# A nanobody against cysteine-rich CPCC

The starting design was a 118-residue nanobody (VHH) positioned against cysteine-rich CPCC, a protein from Gammaproteobacteria. The target sequence may represent just one domain of that protein.

Target sequence: MFLDMREESRTVECPCCGYICLKSGEYGEICQICYWEYDEEVEFRGTNPSVLNHGLTLIEARNNFDQFGACEERLVQYCLPPEARKEYKHVSET

Starting design: EVQLQASGGGLVQPGGSLRLSCAASGILVSSVDMSWYRQAPGKQREVVATIAEFGRIAYQDSVEGRFTISRDMAKNTVYLQMNSLKPEDTAVYFCNAKVYSRRPRQYWGQGTQVTVSS

Predicted complex (target, then binder):
Amino acid sequence: MFLDMREESRTVECPCCGYICLKSGEYGEICQICYWEYDEEVEFRGTNPSVLNHGLTLIEARNNFDQFGACEERLVQYCLPPEARKEYKHVSET
Amino acid sequence: EVQLQASGGGLVQPGGSLRLSCAASGILVSSVDMSWYRQAPGKQREVVATIAEFGRIAYQDSVEGRFTISRDMAKNTVYLQMNSLKPEDTAVYFCNAKVYSRRPRQYWGQGTQVTVSS
Repeated sequence: MFLDMREESRTVECPCCGYICLKSGEYGEICQICYWEYDEEVEFRGTNPSVLNHGLTLIEARNNFDQFGACEERLVQYCLPPEARKEYKHVSET
Repeated sequence: EVQLQASGGGLVQPGGSLRLSCAASGILVSSVDMSWYRQAPGKQREVVATIAEFGRIAYQDSVEGRFTISRDMAKNTVYLQMNSLKPEDTAVYFCNAKVYSRRPRQYWGQGTQVTVSS
């Protein structure tokens, strides 16, 4: 399976999980690690609810990622497990 | 194959109402996250309303109280009831489905034009 071959340069940080895992960071891009949907309108302060993310704030999503490994608990089964995340750079590692 | 068919747009006067429909095939509207987006001329496409798989709903502030998103499981269709329409609601409206897997996918319907003008 060649998932890496289909994931052209990923240079944009996901603000929820902190991994550099987004291709473009365009409105609505779904993070494959935590399933946060990129919403530039809420990233400024992190306290505004995101309509794209069903009313979650970025702060809530970050807390959920810390607890469950996903921006929402219901999505954890689809998110990359910690071992698979090693293929991506995290902003804390820079 | 997932297909979404949006319909119900039209020309309406300010204060009027329209109901948009998004008929889905290839997925169950109850098993995915469904959304309505809109795009006005010269503007970026923006989310208007969402209904999550488990039924949680969110609205853009500018439409909350005027628009209602809902699902009909028997018809496998999502609706957007738009009341108290304003000229600034003029846009092409699109329905969207987000299908969860290890590779998340989005599907888009064709747009349906809504024009609010006197």

Residues are numbered sequentially along each chain, not by an antibody scheme. All structures here, and all gains, losses and neutral effects, were computed rather than measured.

The binder's framework residues Y37 and V47 lay against a target loop at L52, with V47 also reaching target V51 and Y27. Binder D33 in CDR1 and T50, A52, R56 and A58 in CDR2 surrounded target H54, while binder D33 and F54 met R74 on a target helix. In CDR3, K98 paired with target E37, and Y100, S101 and P104 covered a patch formed by target I30, Y35, L75 and Y78.

Each design was made from, and compared with, the best one so far, called the incumbent. Initially this was the starting design.

Design 1. S101A and R102K were made together in CDR3. The backbone of S101 had hydrogen-bonded to target Y35, and R102 had grazed target Y35 and Y78. The predicted outcome was no real change in binding. A101 only brushed those tyrosines, and the backbone bond to Y35 now came from K102, which may have compensated.

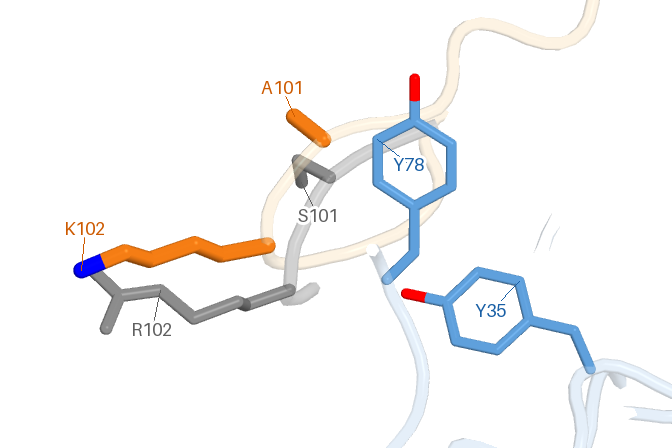
S101A and R102K beside target Y35 and Y78, with old side chains in gray, new ones in orange and target residues in blue. Throughout, dashed lines are the polar contacts of just the one model drawn; only those that persist from model to model count as bonds in the text.

Design 2. K98G removed a CDR3 lysine that had packed against E37, on a target strand, and formed a salt bridge with it. The change decreased the binder's predicted affinity. G98 made no lasting contact with the target. Losing the charge pair was the likely cause, though glycine may also have loosened the base of the loop.

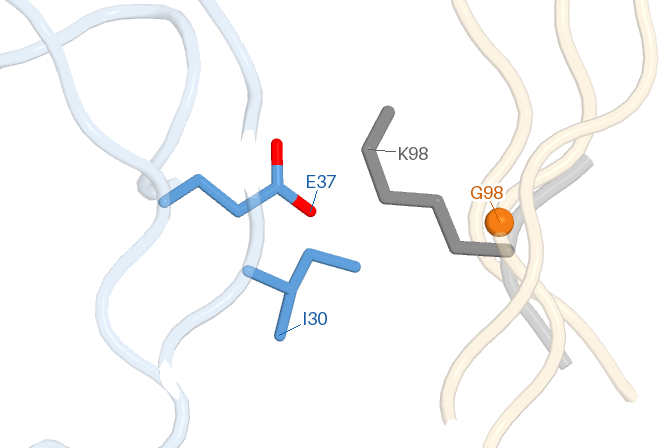
K98G with target I30 and E37.

Design 3. T50W in CDR2 was combined with Q106M in CDR3. T50 had hydrogen-bonded to the backbone of target V51 and packed against target V51 and H54, whereas Q106 had skimmed target G28 and I30. With both in place, predicted binding fell sharply. The complex could not be modeled reliably, so there were no new contacts to interpret. Tryptophan was plausibly too large for the threonine's snug site, but neither substitution was tested alone.

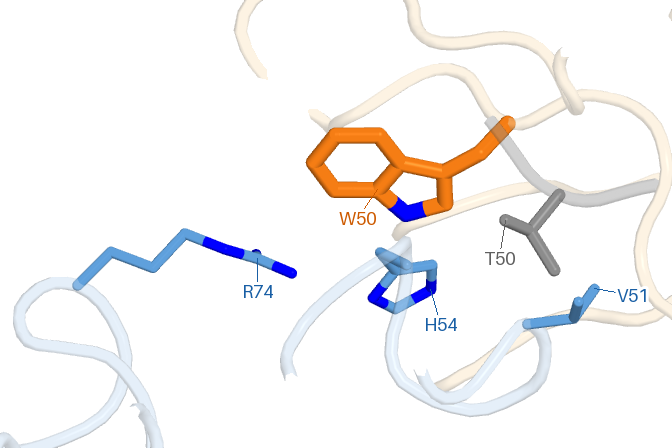
T50W with target V51, H54 and R74.

Design 4. R103Q replaced a CDR3 arginine that had been in marginal contact with target Y35. The computed verdict was unchanged binding. Q103 touched Y35 just as lightly, suggesting that the positive charge had contributed little.

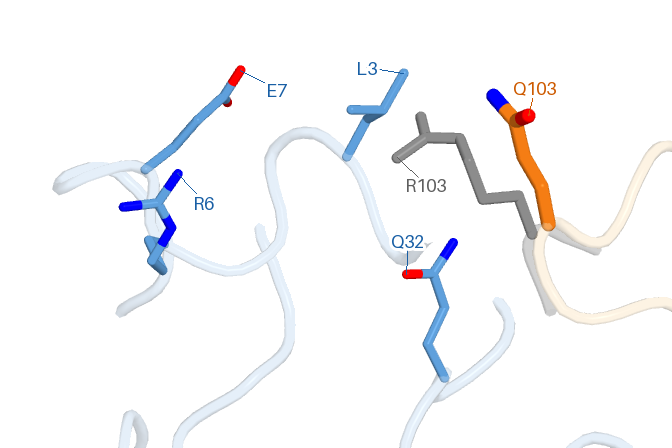
R103Q with target L3, R6, E7 and Q32.

Design 5. R102Y put an aromatic ring where the CDR3 arginine had grazed target Y35 and Y78. Modeling suggested that the binder retained its affinity. Y102 stayed at the fringe of both tyrosines, apparently without finding a way to stack against either.

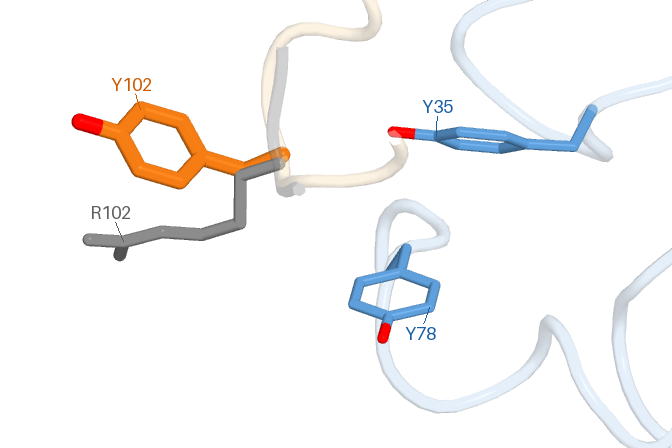
R102Y with target Y35 and Y78.

Design 6. P104Q replaced the CDR3 proline that had rested on target I30 and Y35. In terms of predicted binding, it was neither a gain nor a loss relative to the incumbent. Q104 packed against the same residues, so this contact did not seem to need proline's rigid ring.

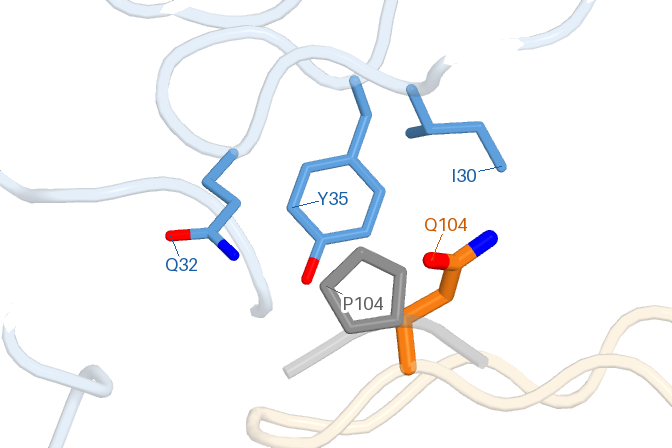
P104Q with target I30, Q32 and Y35.

Design 7. R102N substituted a short, neutral amide for the arginine bordering target Y35 and Y78. The outcome was no appreciable change in modeled binding. N102 brushed Y35 and no longer reached Y78, a contact that had probably been too faint to matter.

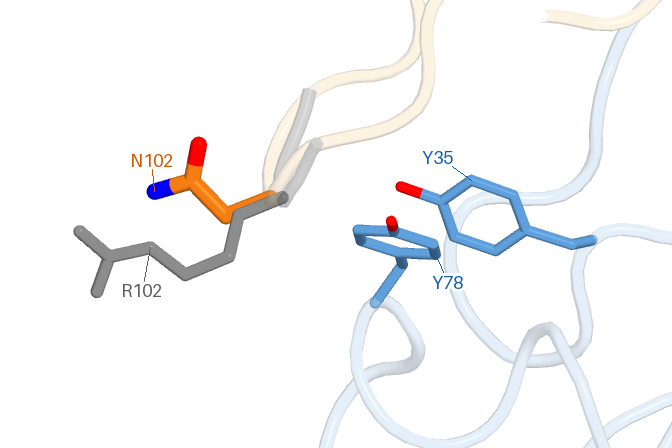
R102N with target Y35 and Y78.

Design 8. D33Y in CDR1 was paired with Y59L in CDR2. D33 had packed against and hydrogen-bonded to target H54 and formed a salt bridge with target R74; Y59 had only just reached target V51. Together the changes did not alter predicted affinity. Y33 kept the packing on H54 but neither polar interaction, and L59 remained peripheral. Binder A52 lost its contact with H54, while binder Y100 gained one and binder R102 hydrogen-bonded to the backbone of target Q77. These gains may have offset the losses.

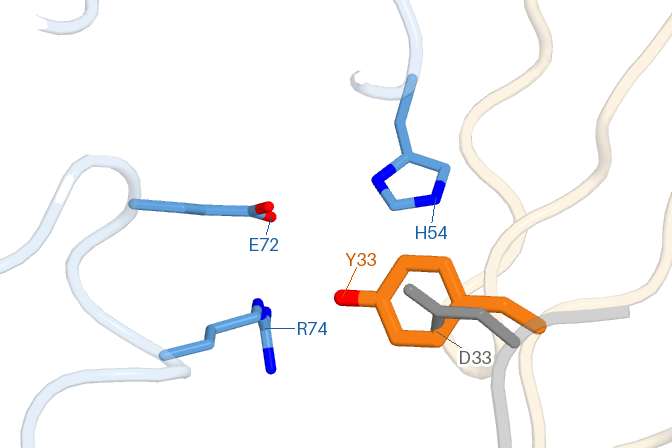
D33Y with target H54, E72 and R74.

Design 9. A58Y enlarged a CDR2 alanine that had sat against target V51 and H54. With it in place, predicted binding stayed level. Y58 packed on H54 alone. Binder D33 lost its hold on H54 and binder T50 its packing on V51, while framework Q44 and nearby Q60 came against target Y27 and V51, respectively. The ring seemed to be accommodated by a shift that traded some contacts for others.

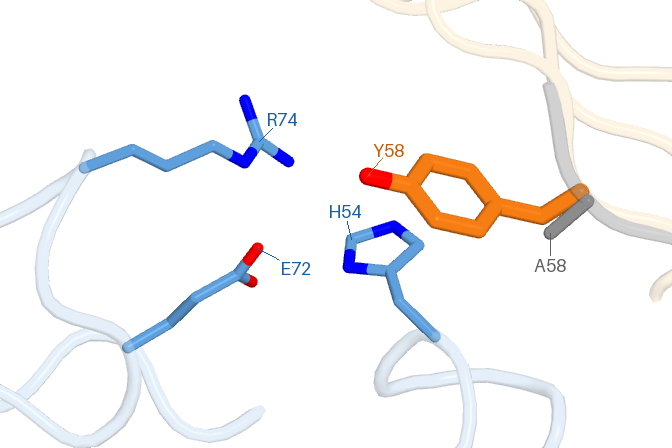
A58Y with target H54, E72 and R74, the old binder laid onto the new pose.

Design 10. D33Y was combined with I51V in CDR2. D33 had engaged target H54 and R74, while I51 had made no persistent target contact. The computed verdict was reduced binding. Y33 packed on both target residues and hydrogen-bonded to R74, and the binder's V51 stayed out of the interface. Binder E53 picked up a salt bridge with R74, but framework E46 came close to the like-charged target E41. That repulsion, or altered support for CDR2, may have contributed. Since design 8 had tolerated D33Y, the tyrosine alone could not be blamed.

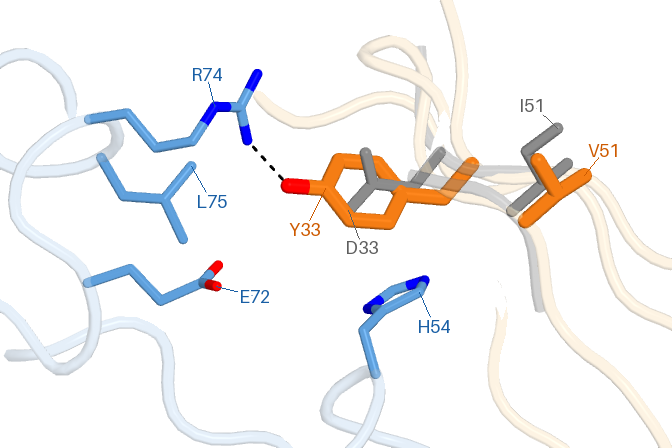
D33Y and I51V with target H54, E72, R74 and L75.

Design 11. R103L made the CDR3 position next to target Y35 hydrophobic; the arginine had scarcely touched that residue. Modeling indicated that the binder kept its affinity. L103 was equally marginal, probably burying too little surface to benefit.

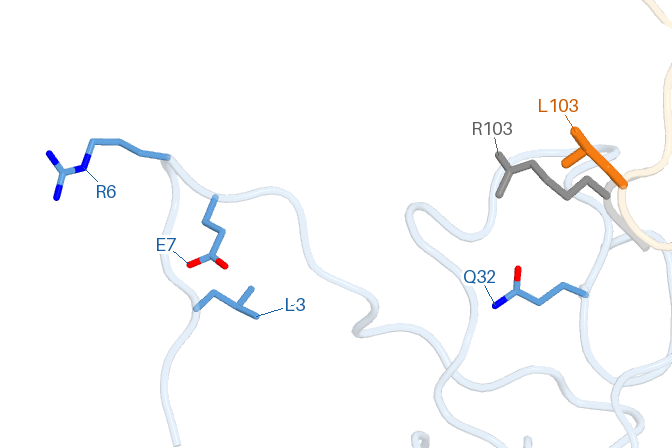
R103L with target L3, R6, E7 and Q32.

Design 12. R56K exchanged one basic residue for another in CDR2, where R56 had packed on target H54 and hydrogen-bonded to its backbone. For predicted binding, this was neither a step forward nor a step back. K56 preserved both interactions, although binder T50 lost its packing on H54. A long side chain ending in a hydrogen-bond donor appeared sufficient.

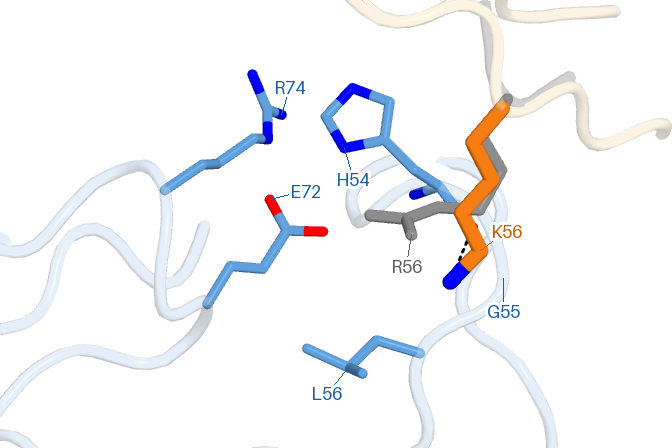
R56K with target H54, G55, L56, E72 and R74.

Design 13. E53S in CDR2 came with R103D in CDR3. The old residues had made only glancing contacts, with target R74 and Y35, respectively. The predicted outcome was essentially the same binding. S53 hydrogen-bonded to R74, and D103 had no stable target contact. The new bond may have been too exposed to solvent to add much.

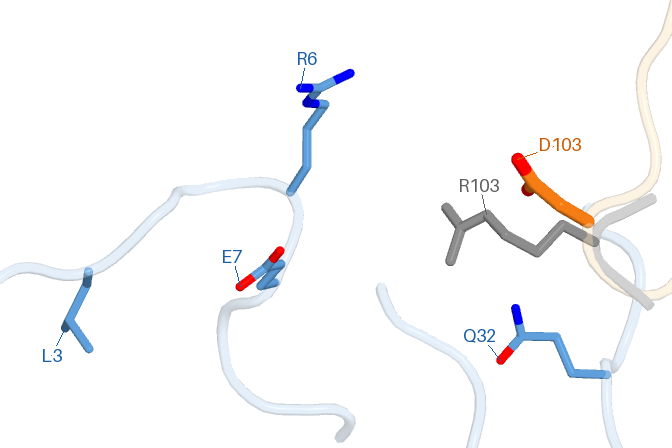
R103D with target L3, R6, E7 and Q32.

Design 14. A52T added a hydroxyl and a methyl group to a CDR2 alanine that had packed against target H54. The change increased the binder's predicted affinity, and this design became the incumbent. T52 packed against both H54 and target R74, while binder D33 gave up its packing on H54. The slightly larger, branched side chain probably filled space between the two target residues that alanine had left open.

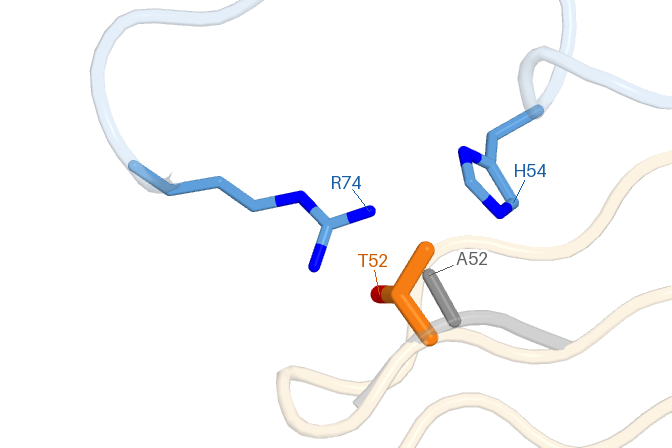
A52T with target H54 and R74.

Design 15. R102E, on the A52T background, reversed the charge of a CDR3 residue that had lightly touched target Y35, Y78, C79, L80 and P81. With it in place, computed binding held steady. E102 grazed only Y35 and Y78. This uncharged edge of the site seemed indifferent to the sign of the charge.

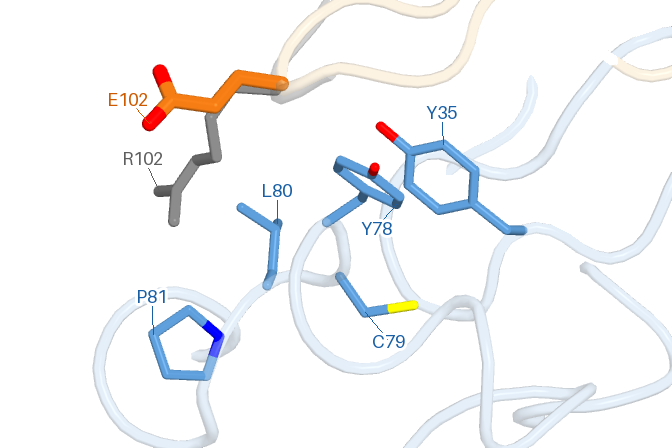
R102E with target Y35, Y78, C79, L80 and P81.

Design 16. F54N in CDR2 was paired with Q106F in CDR3. In the incumbent, F54 had packed on target R74, and Q106 had packed on target I30 and hydrogen-bonded to the backbone of target G28. The computed verdict was improved binding, and both substitutions joined A52T in the new incumbent. N54 hardly reached R74, which now formed a salt bridge with binder E53. F106 lost the hydrogen bond but lay against I30. Removing the ring at 54 may have freed R74 to pair with E53, and phenylalanine may have suited the hydrophobic I30, but the two effects were not separated.

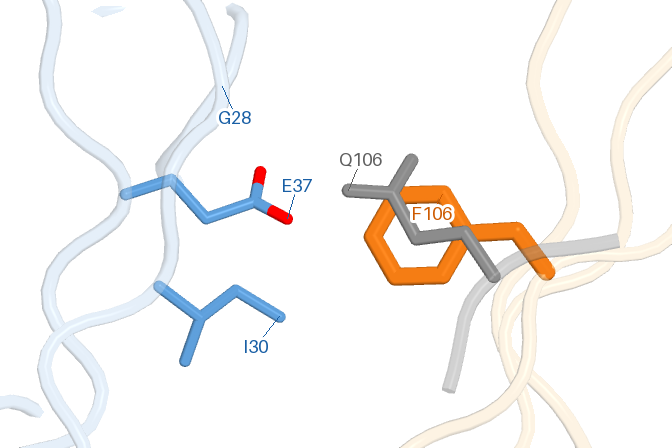
Q106F with target G28, I30 and E37.

Design 17. R102H replaced the CDR3 arginine whose backbone, in this incumbent, had hydrogen-bonded to target Y35. Modeling suggested that the binder's affinity was maintained. H102 packed on target Y78 instead, and binder A58 lost contact with target V51. As with the other replacements at 102, the side chain's identity seemed to matter little.

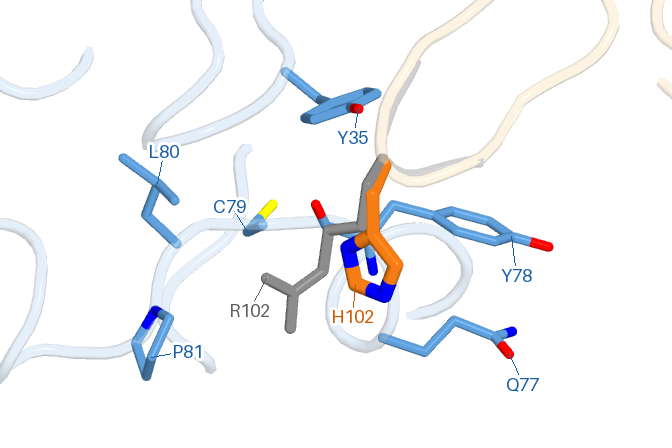
R102H with target Y35, Q77, Y78, C79, L80 and P81.

Design 18. Y100F and F106R were made together in CDR3. Y100 had packed against target Y35, L75 and Y78, and F106 against target I30. In terms of predicted binding, the pair was an improvement over the incumbent and was carried forward. F100 kept L75 and Y78 but no longer packed on Y35. R106 lay along I30, hydrogen-bonded to the backbone of target G28 and formed a salt bridge with target E37. Elsewhere, binder T50 gained packing on target H54, and binder A58 lost target V51. Binder K98 reached I30 but also approached the like-charged target R74. Arginine's combination of a greasy stem and a charged tip offered a plausible explanation, although its effect was not isolated from that of Y100F.

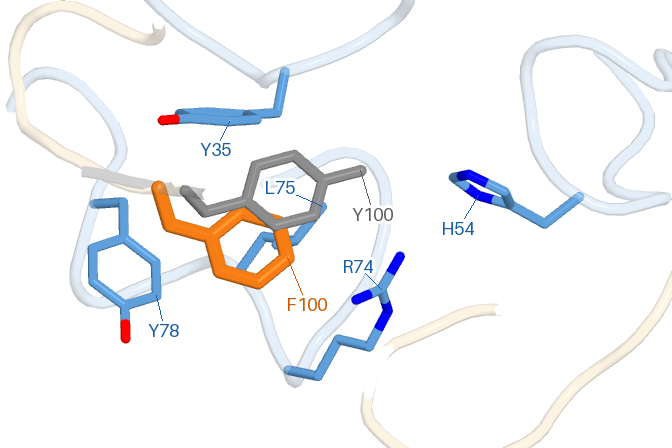
Y100F with target Y35, H54, R74, L75 and Y78.

Design 18 was the best overall. It differed from the start by A52T, F54N, Y100F and Q106R, had a confidently modeled interface, and was predicted to bind far better than the starting design.

Final design: EVQLQASGGGLVQPGGSLRLSCAASGILVSSVDMSWYRQAPGKQREVVATITENGRIAYQDSVEGRFTISRDMAKNTVYLQMNSLKPEDTAVYFCNAKVFSRRPRRYWGQGTQVTVSS

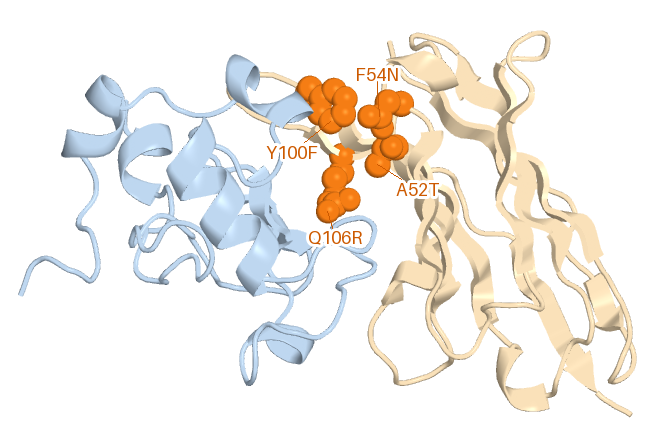
The whole final complex, with the target in pale blue, the binder in pale orange and the side chains that differ from the start as orange spheres.

The predictions favored a close fit around target H54 and R74. Threonine at binder 52 spanned both, and was the only substitution to improve predicted binding by itself. In the final design, binder D33 and E53 formed salt bridges with R74, which was compatible with a smaller, polar residue at binder 54. Binder 56 accepted arginine or lysine as a donor to the H54 backbone, and the final arginine also paired with target E72.

On the target's strands, the predictions favored positive charge facing E37: lysine at binder 98 and, on less direct evidence, arginine at 106, both also packing on I30. An aromatic ring at binder 100 covered target L75 and Y78, and framework Y37 and V47 supplied hydrophobic contact with target L52, though neither framework residue was varied.

The models argued against removing the lysine at binder 98 and, less certainly, against a bulky residue at 50 or the pairing of D33Y with I51V. Binder 102 and 103 accepted charged, polar and hydrophobic side chains with no predicted benefit, making them unpromising places to seek affinity.